# Tuning a minibinder against a bacterial HTH-type transcriptional regulator

The target is an HTH-type transcriptional regulator from bacteria.

Target sequence: MASQWGINKTMARVHALLMASDAALSVDEIMAALSISRGNASMNLRALADWGLVRRVSVGSERREYFQSEKDVWNMCCRIARERKKREIEPVIGALEECLREAGDGKESAAFRKRTAELLELVRTLDFVLGKLAQQEKNAVMPRVLTLLKAMS

Starting binder sequence: SPLSYDELFKILFSKVKNIIKGFAFIVPFLELYFSLDDDDDDIEEKVLSVYEKGFDFSDILDKVQ

The predicted pose of the binder on its target:
Amino acid sequence: MASQWGINKTMARVHALLMASDAALSVDEIMAALSISRGNASMNLRALADWGLVRRVSVGSERREYFQSEKDVWNMCCRIARERKKREIEPVIGALEECLREAGDGKESAAFRKRTAELLELVRTLDFVLGKLAQQEKNAVMPRVLTLLKAMS
Amino acid sequence: SPLSYDELFKILFSKVKNIIKGFAFIVPFLELYFSLDDDDDDIEEKVLSVYEKGFDFSDILDKVQ
């Protein structure tokens, strides 16, 4: 089921390799380190980039593509939140709101309106949470507060 | 032409379920953040563990009707 999003064991291995590497790696270096095909490496790098976990970088004037993981896990979380809010949550809020506006006021739509409004409330809560998290990218204070709270447990 | 209310709700619910699956990976990454040390030499294993937790959550969510 996680494969429906392109998330699989190879994606995890590519991401872990890049997190452990100090340097950006070329596709050939990733292929060699993990013993995977170019197609498999390229597909998973594209998926990681779509998630905001990896970015393509330029190394001098070389034509080869190099890839680097976001190294600050806090910024990584914030970037994921921003991309998921923009690309998935906001359109779904729009669809839920439109369906509620178009539903009639009679008994035939009453259950639909109630259940859809409950979904909308849930999604709006998620949107608020991800929005707050996304705003924290490069915020030095929030990570320290969370670290202190964890140390107190 | 128009969908029944039940059919329409199923489509909307499926979209919301996909949003929730995206959360399955954010929480384990936050846990990773709290588990890292400056000299941690098992970062690769910890990242793989994040993905395993995300896969487990996603499988649970797929069973939700």

Every structure here, and every verdict on whether a change helps, hurts or preserves binding, is computed rather than measured.

## 1. Glu44→Met

The binder bearing Glu44→Met is predicted to stick about as well as the starting design, which remains the parent sequence. In the binder's second helix, Glu44 lies against the target's Ala16 and Ala20. Methionine keeps Ala16 and trades Ala20 for Leu17, apparently an even exchange of nonpolar contacts.

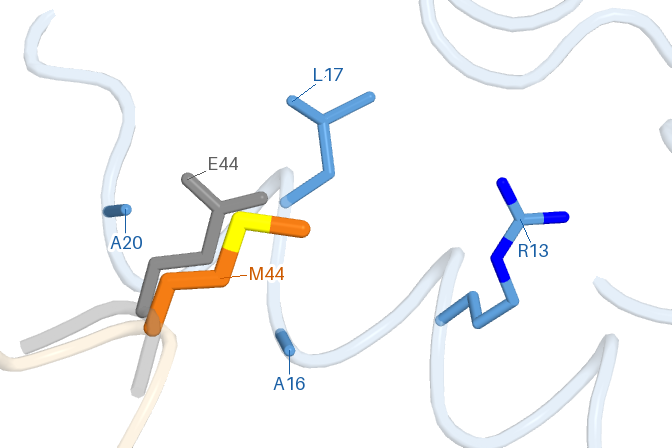
Glu44→Met, with the old side chain in gray, the new one in orange, and target residues Arg13, Ala16, Leu17 and Ala20 in blue. Dashes in these pictures mark polar contacts in a single prediction; some don't hold up in repeat predictions, and the text doesn't count them.

## 2. Phe29→Lys

For the Phe29→Lys mutant, we'd expect far weaker binding than the parent's. Phe29, in the first helix, rests on the target's His15, Met76 and Ile80, whereas lysine reaches only Met76. The binder shifts, and its residues 32 to 34 lose contacts, although its Val64 finds target Leu119. A charge probably suits this largely greasy patch poorly, and Phe29 stays.

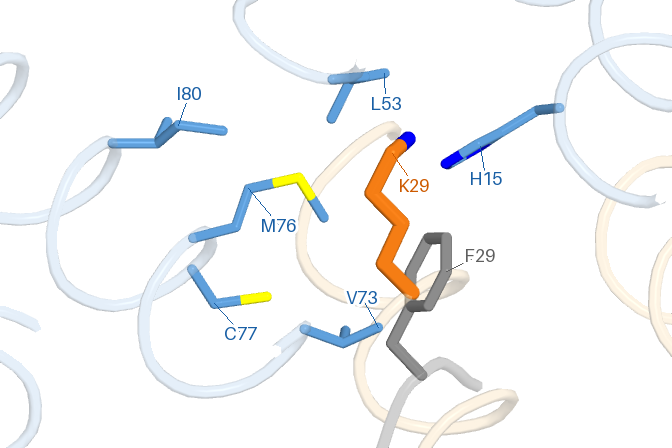
Phe29→Lys beside target residues His15, Met76 and Ile80.

## 3. Ile19→Phe

In the calculations, Ile19→Phe appears to compromise binding severely, so it is dropped. Ile19, in the first helix, nestles among the target's Glu88, Ile89, Val92 and Val123. The mutant cannot be placed reliably on the target, leaving its contacts unknown. One plausible reading is that the ring is too large for the space.

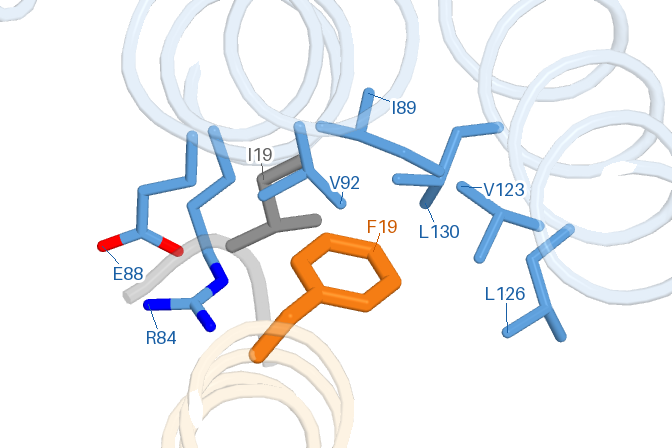
Ile19→Phe among target residues Glu88, Ile89, Val92 and Val123.

## 4. Tyr51→Leu

In the Tyr51→Leu mutant, the modelled interaction is greatly weakened. From the second helix, Tyr51 touches the target's Ile7, Ala12 and His15, and hydrogen-bonds to that histidine. Leucine loses both the bond and Ile7, while the binder's Leu48 and Phe55 let go of target Arg13 and Ile7, respectively. The ring's reach and its hydroxyl may both matter, and tyrosine is kept.

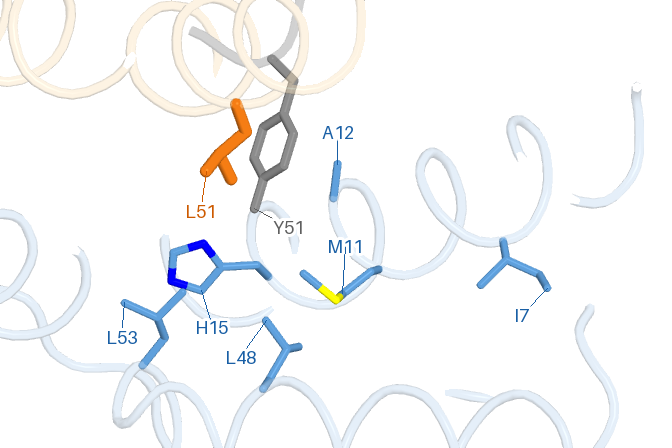
Tyr51→Leu with target residues Ile7, Ala12 and His15.

## 5. Leu30→Val

A binder carrying Leu30→Val is expected to hold on about as well as the parent sequence, which is left unchanged. Leu30, in the first helix, leans on the target's Trp74 and Cys77, while the shorter valine only grazes Cys77. Leucine's extra reach seems to contribute little.

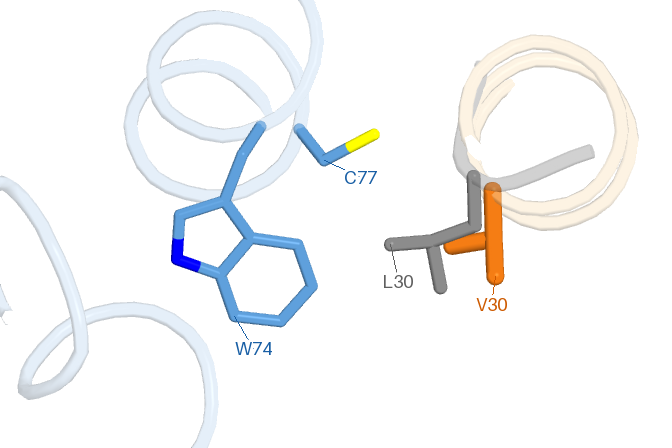
Leu30→Val next to target residues Trp74 and Cys77.

## 6. Val47→Tyr

With Val47→Tyr, we'd expect weaker binding than the parent's. Val47, in the second helix, fits against the target's His15, Ala16 and Met19, but tyrosine retains only Met19. The binder moves, and its Phe25, Ile43 and Leu48 also lose contacts. This suggests a site too snug for a large ring, and valine remains.

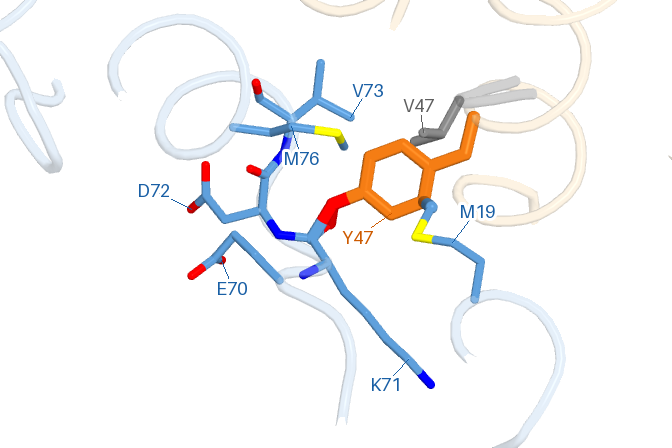
Val47→Tyr near target residues Met19, Val73 and Met76, with the old binder overlaid on the new pose.

## 7. Ser1→Gln

By the prediction, Ser1→Gln appears to be neutral, and it is not adopted. The position lies in a loop at the binder's N-terminus, where neither side chain makes lasting contact with the target. Swapping polar residues there presumably changes little.

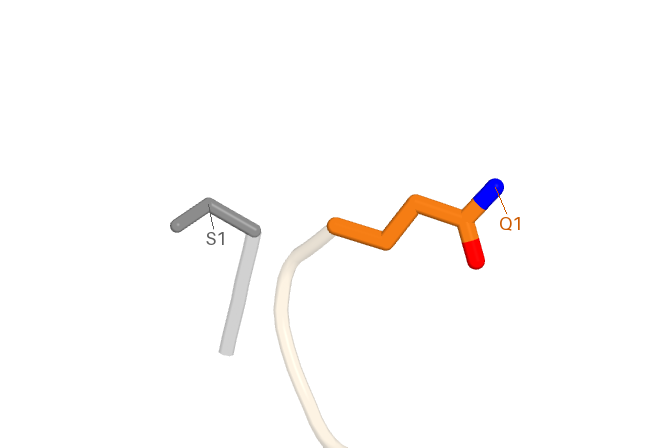
Ser1→Gln, with the old binder overlaid on the new pose and no target residue near enough to draw.

## 8. Phe25→Val

In the Phe25→Val mutant, the computed interaction is preserved. Phe25, in the first helix, covers the target's Trp5 and Ile7. Valine keeps only Trp5, and the binder's Phe55 also parts from target Ile7. A smaller hydrophobic group seems sufficient here, but with no clear gain the parent sequence stands.

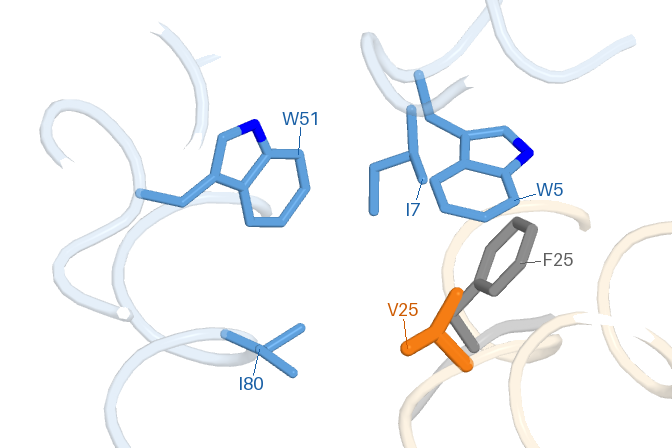
Phe25→Val with target residues Trp5, Ile7, Trp51 and Ile80.

## 9. Gly22→Lys

The binder bearing Gly22→Lys is predicted to stick far less well than the parent. Gly22, in the first helix, just brushes the target's Trp5 and Arg84. Lysine reaches target Trp51, Arg84 and Glu88, forming a salt bridge with the glutamate but bringing its positive charge close to the arginine's. Repulsion, crowding or both may outweigh the new contacts. Glycine stays.

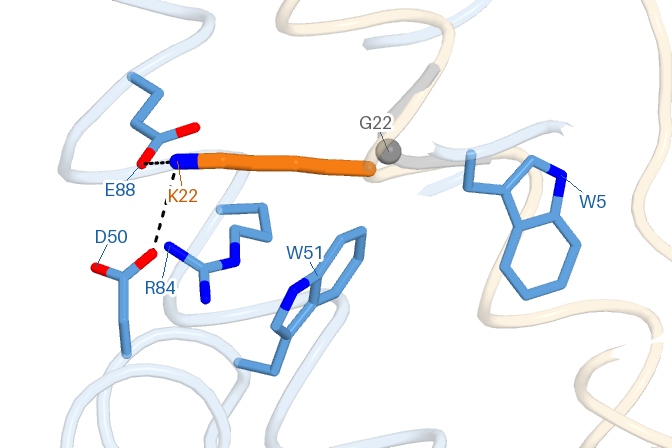
Gly22→Lys among target residues Trp5, Trp51, Arg84 and Glu88.

## 10. Ile19→Val

For the Ile19→Val mutant, we'd expect stronger binding than the parent's, and it becomes the new parent sequence. Valine still meets the target's Glu88, Ile89 and Val92 but no longer reaches Val123. Taken with the poor showing of phenylalanine here, this suggests a tight site where one carbon fewer lets the first helix settle more comfortably.

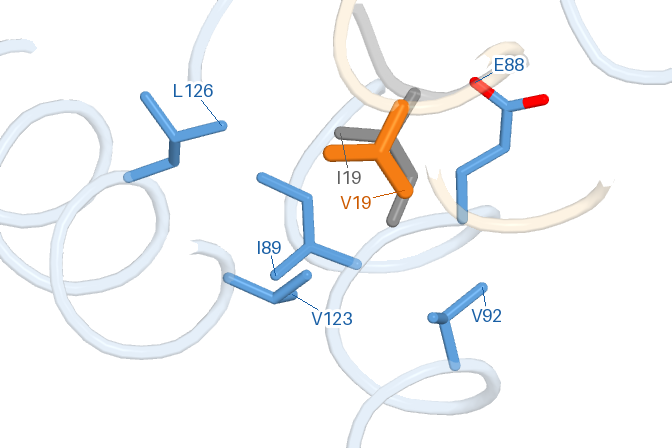
Ile19→Val among target residues Glu88, Ile89, Val92 and Val123.

## 11. Phe34→Tyr

As modelled, Phe34→Tyr appears to compromise binding relative to the Val19 parent, and it is set aside. At the end of the first helix, both rings contact the target's Leu146 and Lys150, and the mutant adds a backbone hydrogen bond to Lys150. However, the binder's Leu36 loses target Val73, and its Val47 loses target His15. Accommodating the hydroxyl may disturb packing elsewhere.

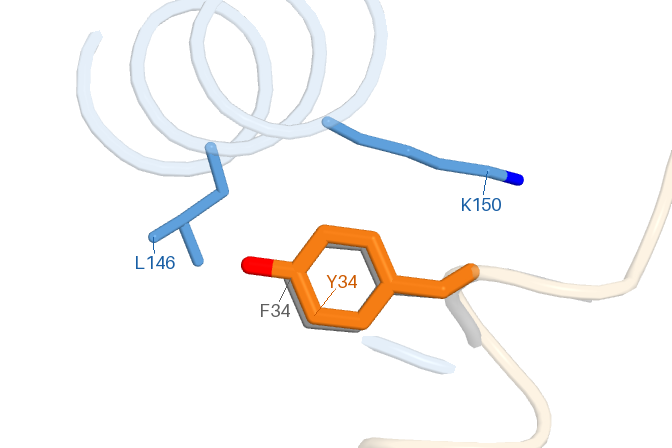
Phe34→Tyr beside target residues Leu146 and Lys150.

## 12. Gly54→Arg

In the Gly54→Arg mutant, the predicted interaction is weakened, so glycine is retained. Neither residue at this second-helix position engages the target consistently, but the binder's neighbouring Phe55 loses target Ile7 and Lys9. The cost may be indirect, though these contacts do not establish its cause.

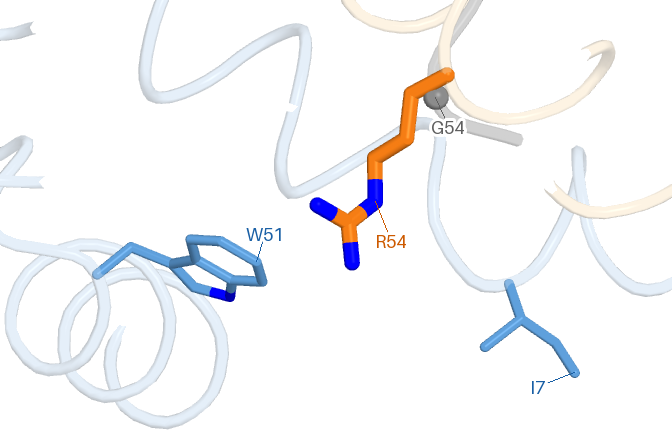
Gly54→Arg with target residues Ile7 and Trp51.

## 13. Tyr33→Val

A binder with Tyr33→Val is expected to grip the target far more weakly than the parent. Late in the first helix, valine touches the same target residues as tyrosine: Val73, Trp74 and Pro143. Elsewhere, binder Phe29 gains target Cys77 and binder Phe55 loses target Lys9. These changes hardly explain so large a drop; perhaps valine fills the site less fully than a ring. Tyr33 stays.

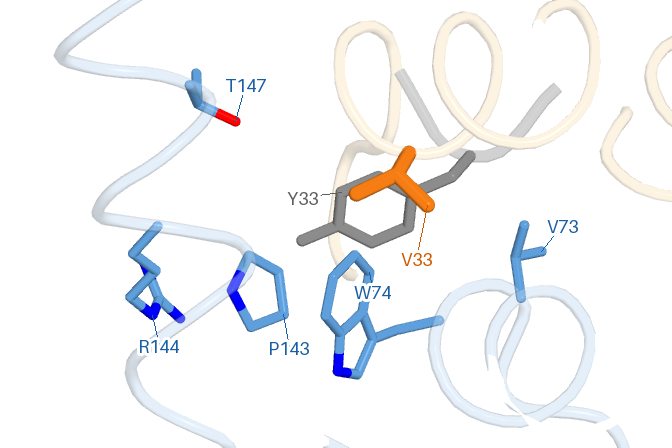
Tyr33→Val with target residues Val73, Trp74, Pro143 and Thr147.

## 14. Pro28→Leu

In the calculations, Pro28→Leu appears to boost binding, and it joins Val19 in the parent sequence. Neither residue has a stable contact with the target, so direct packing does not explain the gain. Proline lacks the backbone NH that a helix uses for hydrogen bonding, and replacing it may steady the first helix.

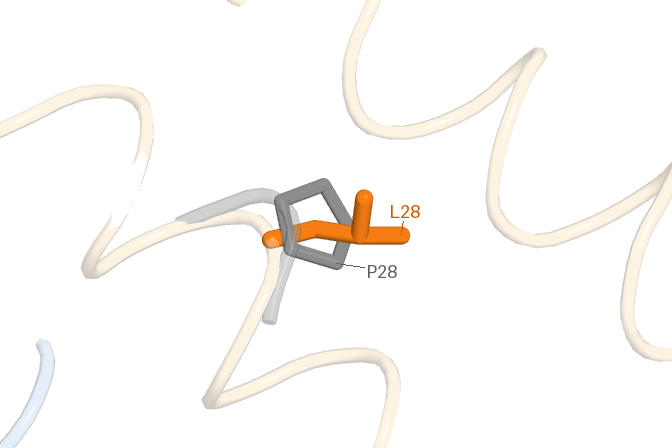
Pro28→Leu, with no target residue close enough to show.

## 15. Asp62→Ile

For Asp62→Ile, we'd expect weaker binding than that of the new parent, which keeps its aspartate. Near the end of the second helix, neither side chain stays in touch with the target, so the contacts offer no explanation. Losing a charge or exposing a greasy group to water could be responsible.

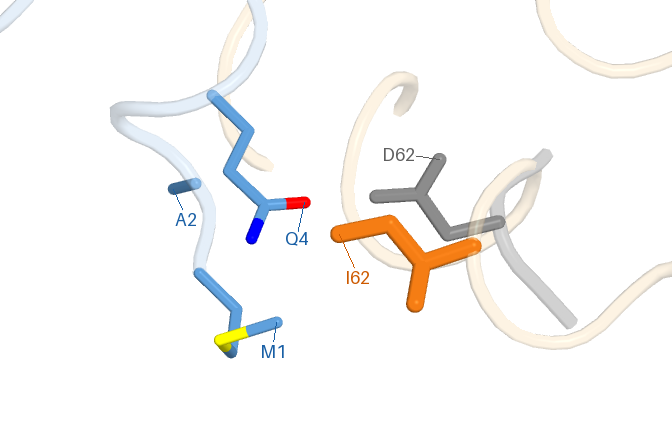
Asp62→Ile with target residues Met1, Ala2 and Gln4.

## 16. Phe55→Leu

In the Phe55→Leu mutant, the modelled interaction is about the same, and the parent is unchanged. Phe55, in the second helix, spans the target's Ile7, Asn8 and Lys9, while leucine touches only Ile7. The ring's additional contacts appear dispensable, which also cautions against blaming the Gly54→Arg result on the lost Lys9 contact alone.

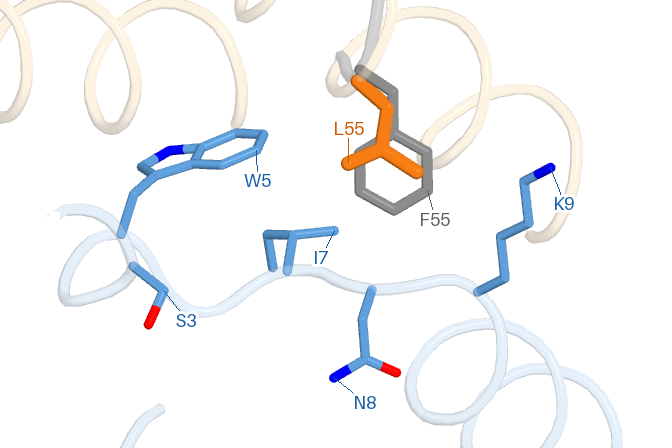
Phe55→Leu beside target residues Ile7, Asn8 and Lys9.

## 17. Phe9→Ile

The binder bearing Phe9→Ile is predicted to stick about as well as the parent, and the substitution is not carried forward. Early in the first helix, Phe9 sits against the target's Phe112, Arg115 and Leu119. Isoleucine gives up only Leu119, suggesting that an aliphatic side chain can do much the same job.

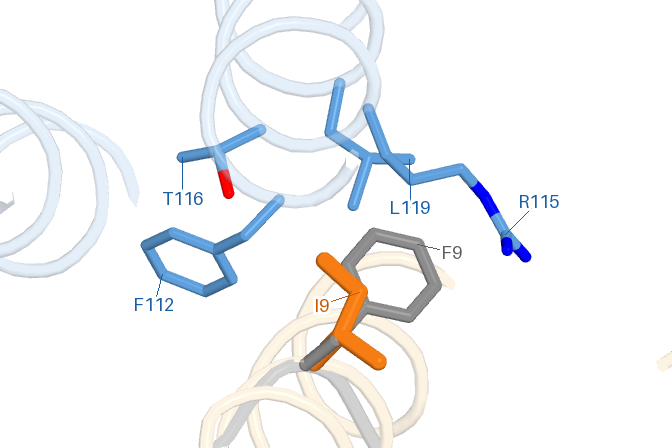
Phe9→Ile with target residues Phe112, Arg115, Thr116 and Leu119.

## 18. Phe34→Met

For the Phe34→Met mutant, we'd expect binding on par with the parent's, so Phe34 remains. Methionine gives up the ring's packing against the target's Leu146, Thr147 and Lys150 and makes a backbone hydrogen bond to Lys150. Binder Ser58 gains target Trp5, while binder Phe23 loses target Val129. The ring seems replaceable, and since the tyrosine mutant makes the same bond yet fares worse, that bond is unlikely to decide the outcome.

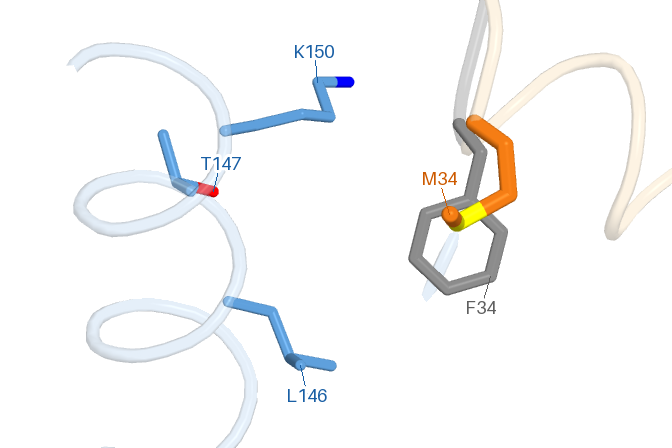
Phe34→Met beside target residues Leu146, Thr147 and Lys150.

## What this target wants from a binder

The best design carries Ile19→Val and Pro28→Leu. It is predicted to bind far better than the starting sequence, and its interface is modelled with confidence.

Final binder sequence: SPLSYDELFKILFSKVKNVIKGFAFIVLFLELYFSLDDDDDDIEEKVLSVYEKGFDFSDILDKVQ

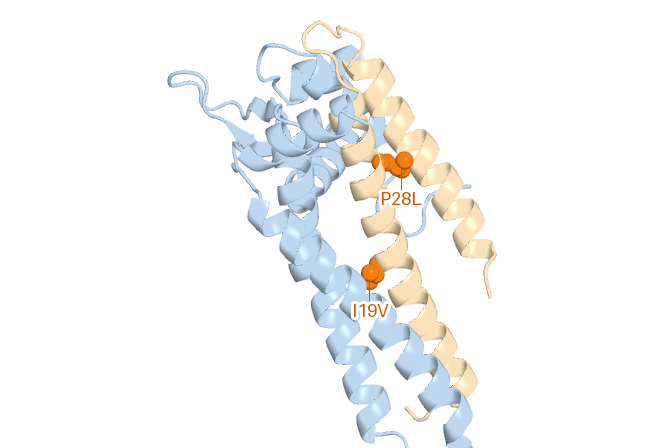
The final complex, with the target in pale blue, the binder in pale orange, and the substituted Val19 and Leu28 side chains as orange spheres.

The predictions favor a long, mostly hydrophobic interface built from both binder helices. In the first, Tyr5, Leu8, Phe9 and Leu12 gather around the target's Phe112. Binder Phe13 and Val16 meet target Leu119, and binder Phe23 and Ile26 meet target Leu130. The second helix runs along the target from Ile7 to Ala20.

The clearest anchors are the binder's aromatic Phe29, Tyr33 and Tyr51, though each is tested against only one replacement. The models favor a nonpolar ring at 29 against target Met76 and Ile80, a large side chain at 33 against target Val73, Trp74 and Pro143, and a ring at 51 that can hydrogen-bond to target His15.

Where space appears tight, they favor small binder residues: valine at 19 and 47, and glycine at 22. Positions 9, 25, 30 and 55 each tolerate a smaller hydrophobic side chain, and 34 accepts methionine as well as phenylalanine. Without touching the target, leucine is preferred to proline at 28, possibly for the helix's sake.

The predictions argue against bulky rings at binder positions 19 and 47, tyrosine at 34, and lysine at 22 or 29, even where a salt bridge is on offer. They also disfavor arginine at 54 and isoleucine at 62, so a position without target contacts is not necessarily free to change.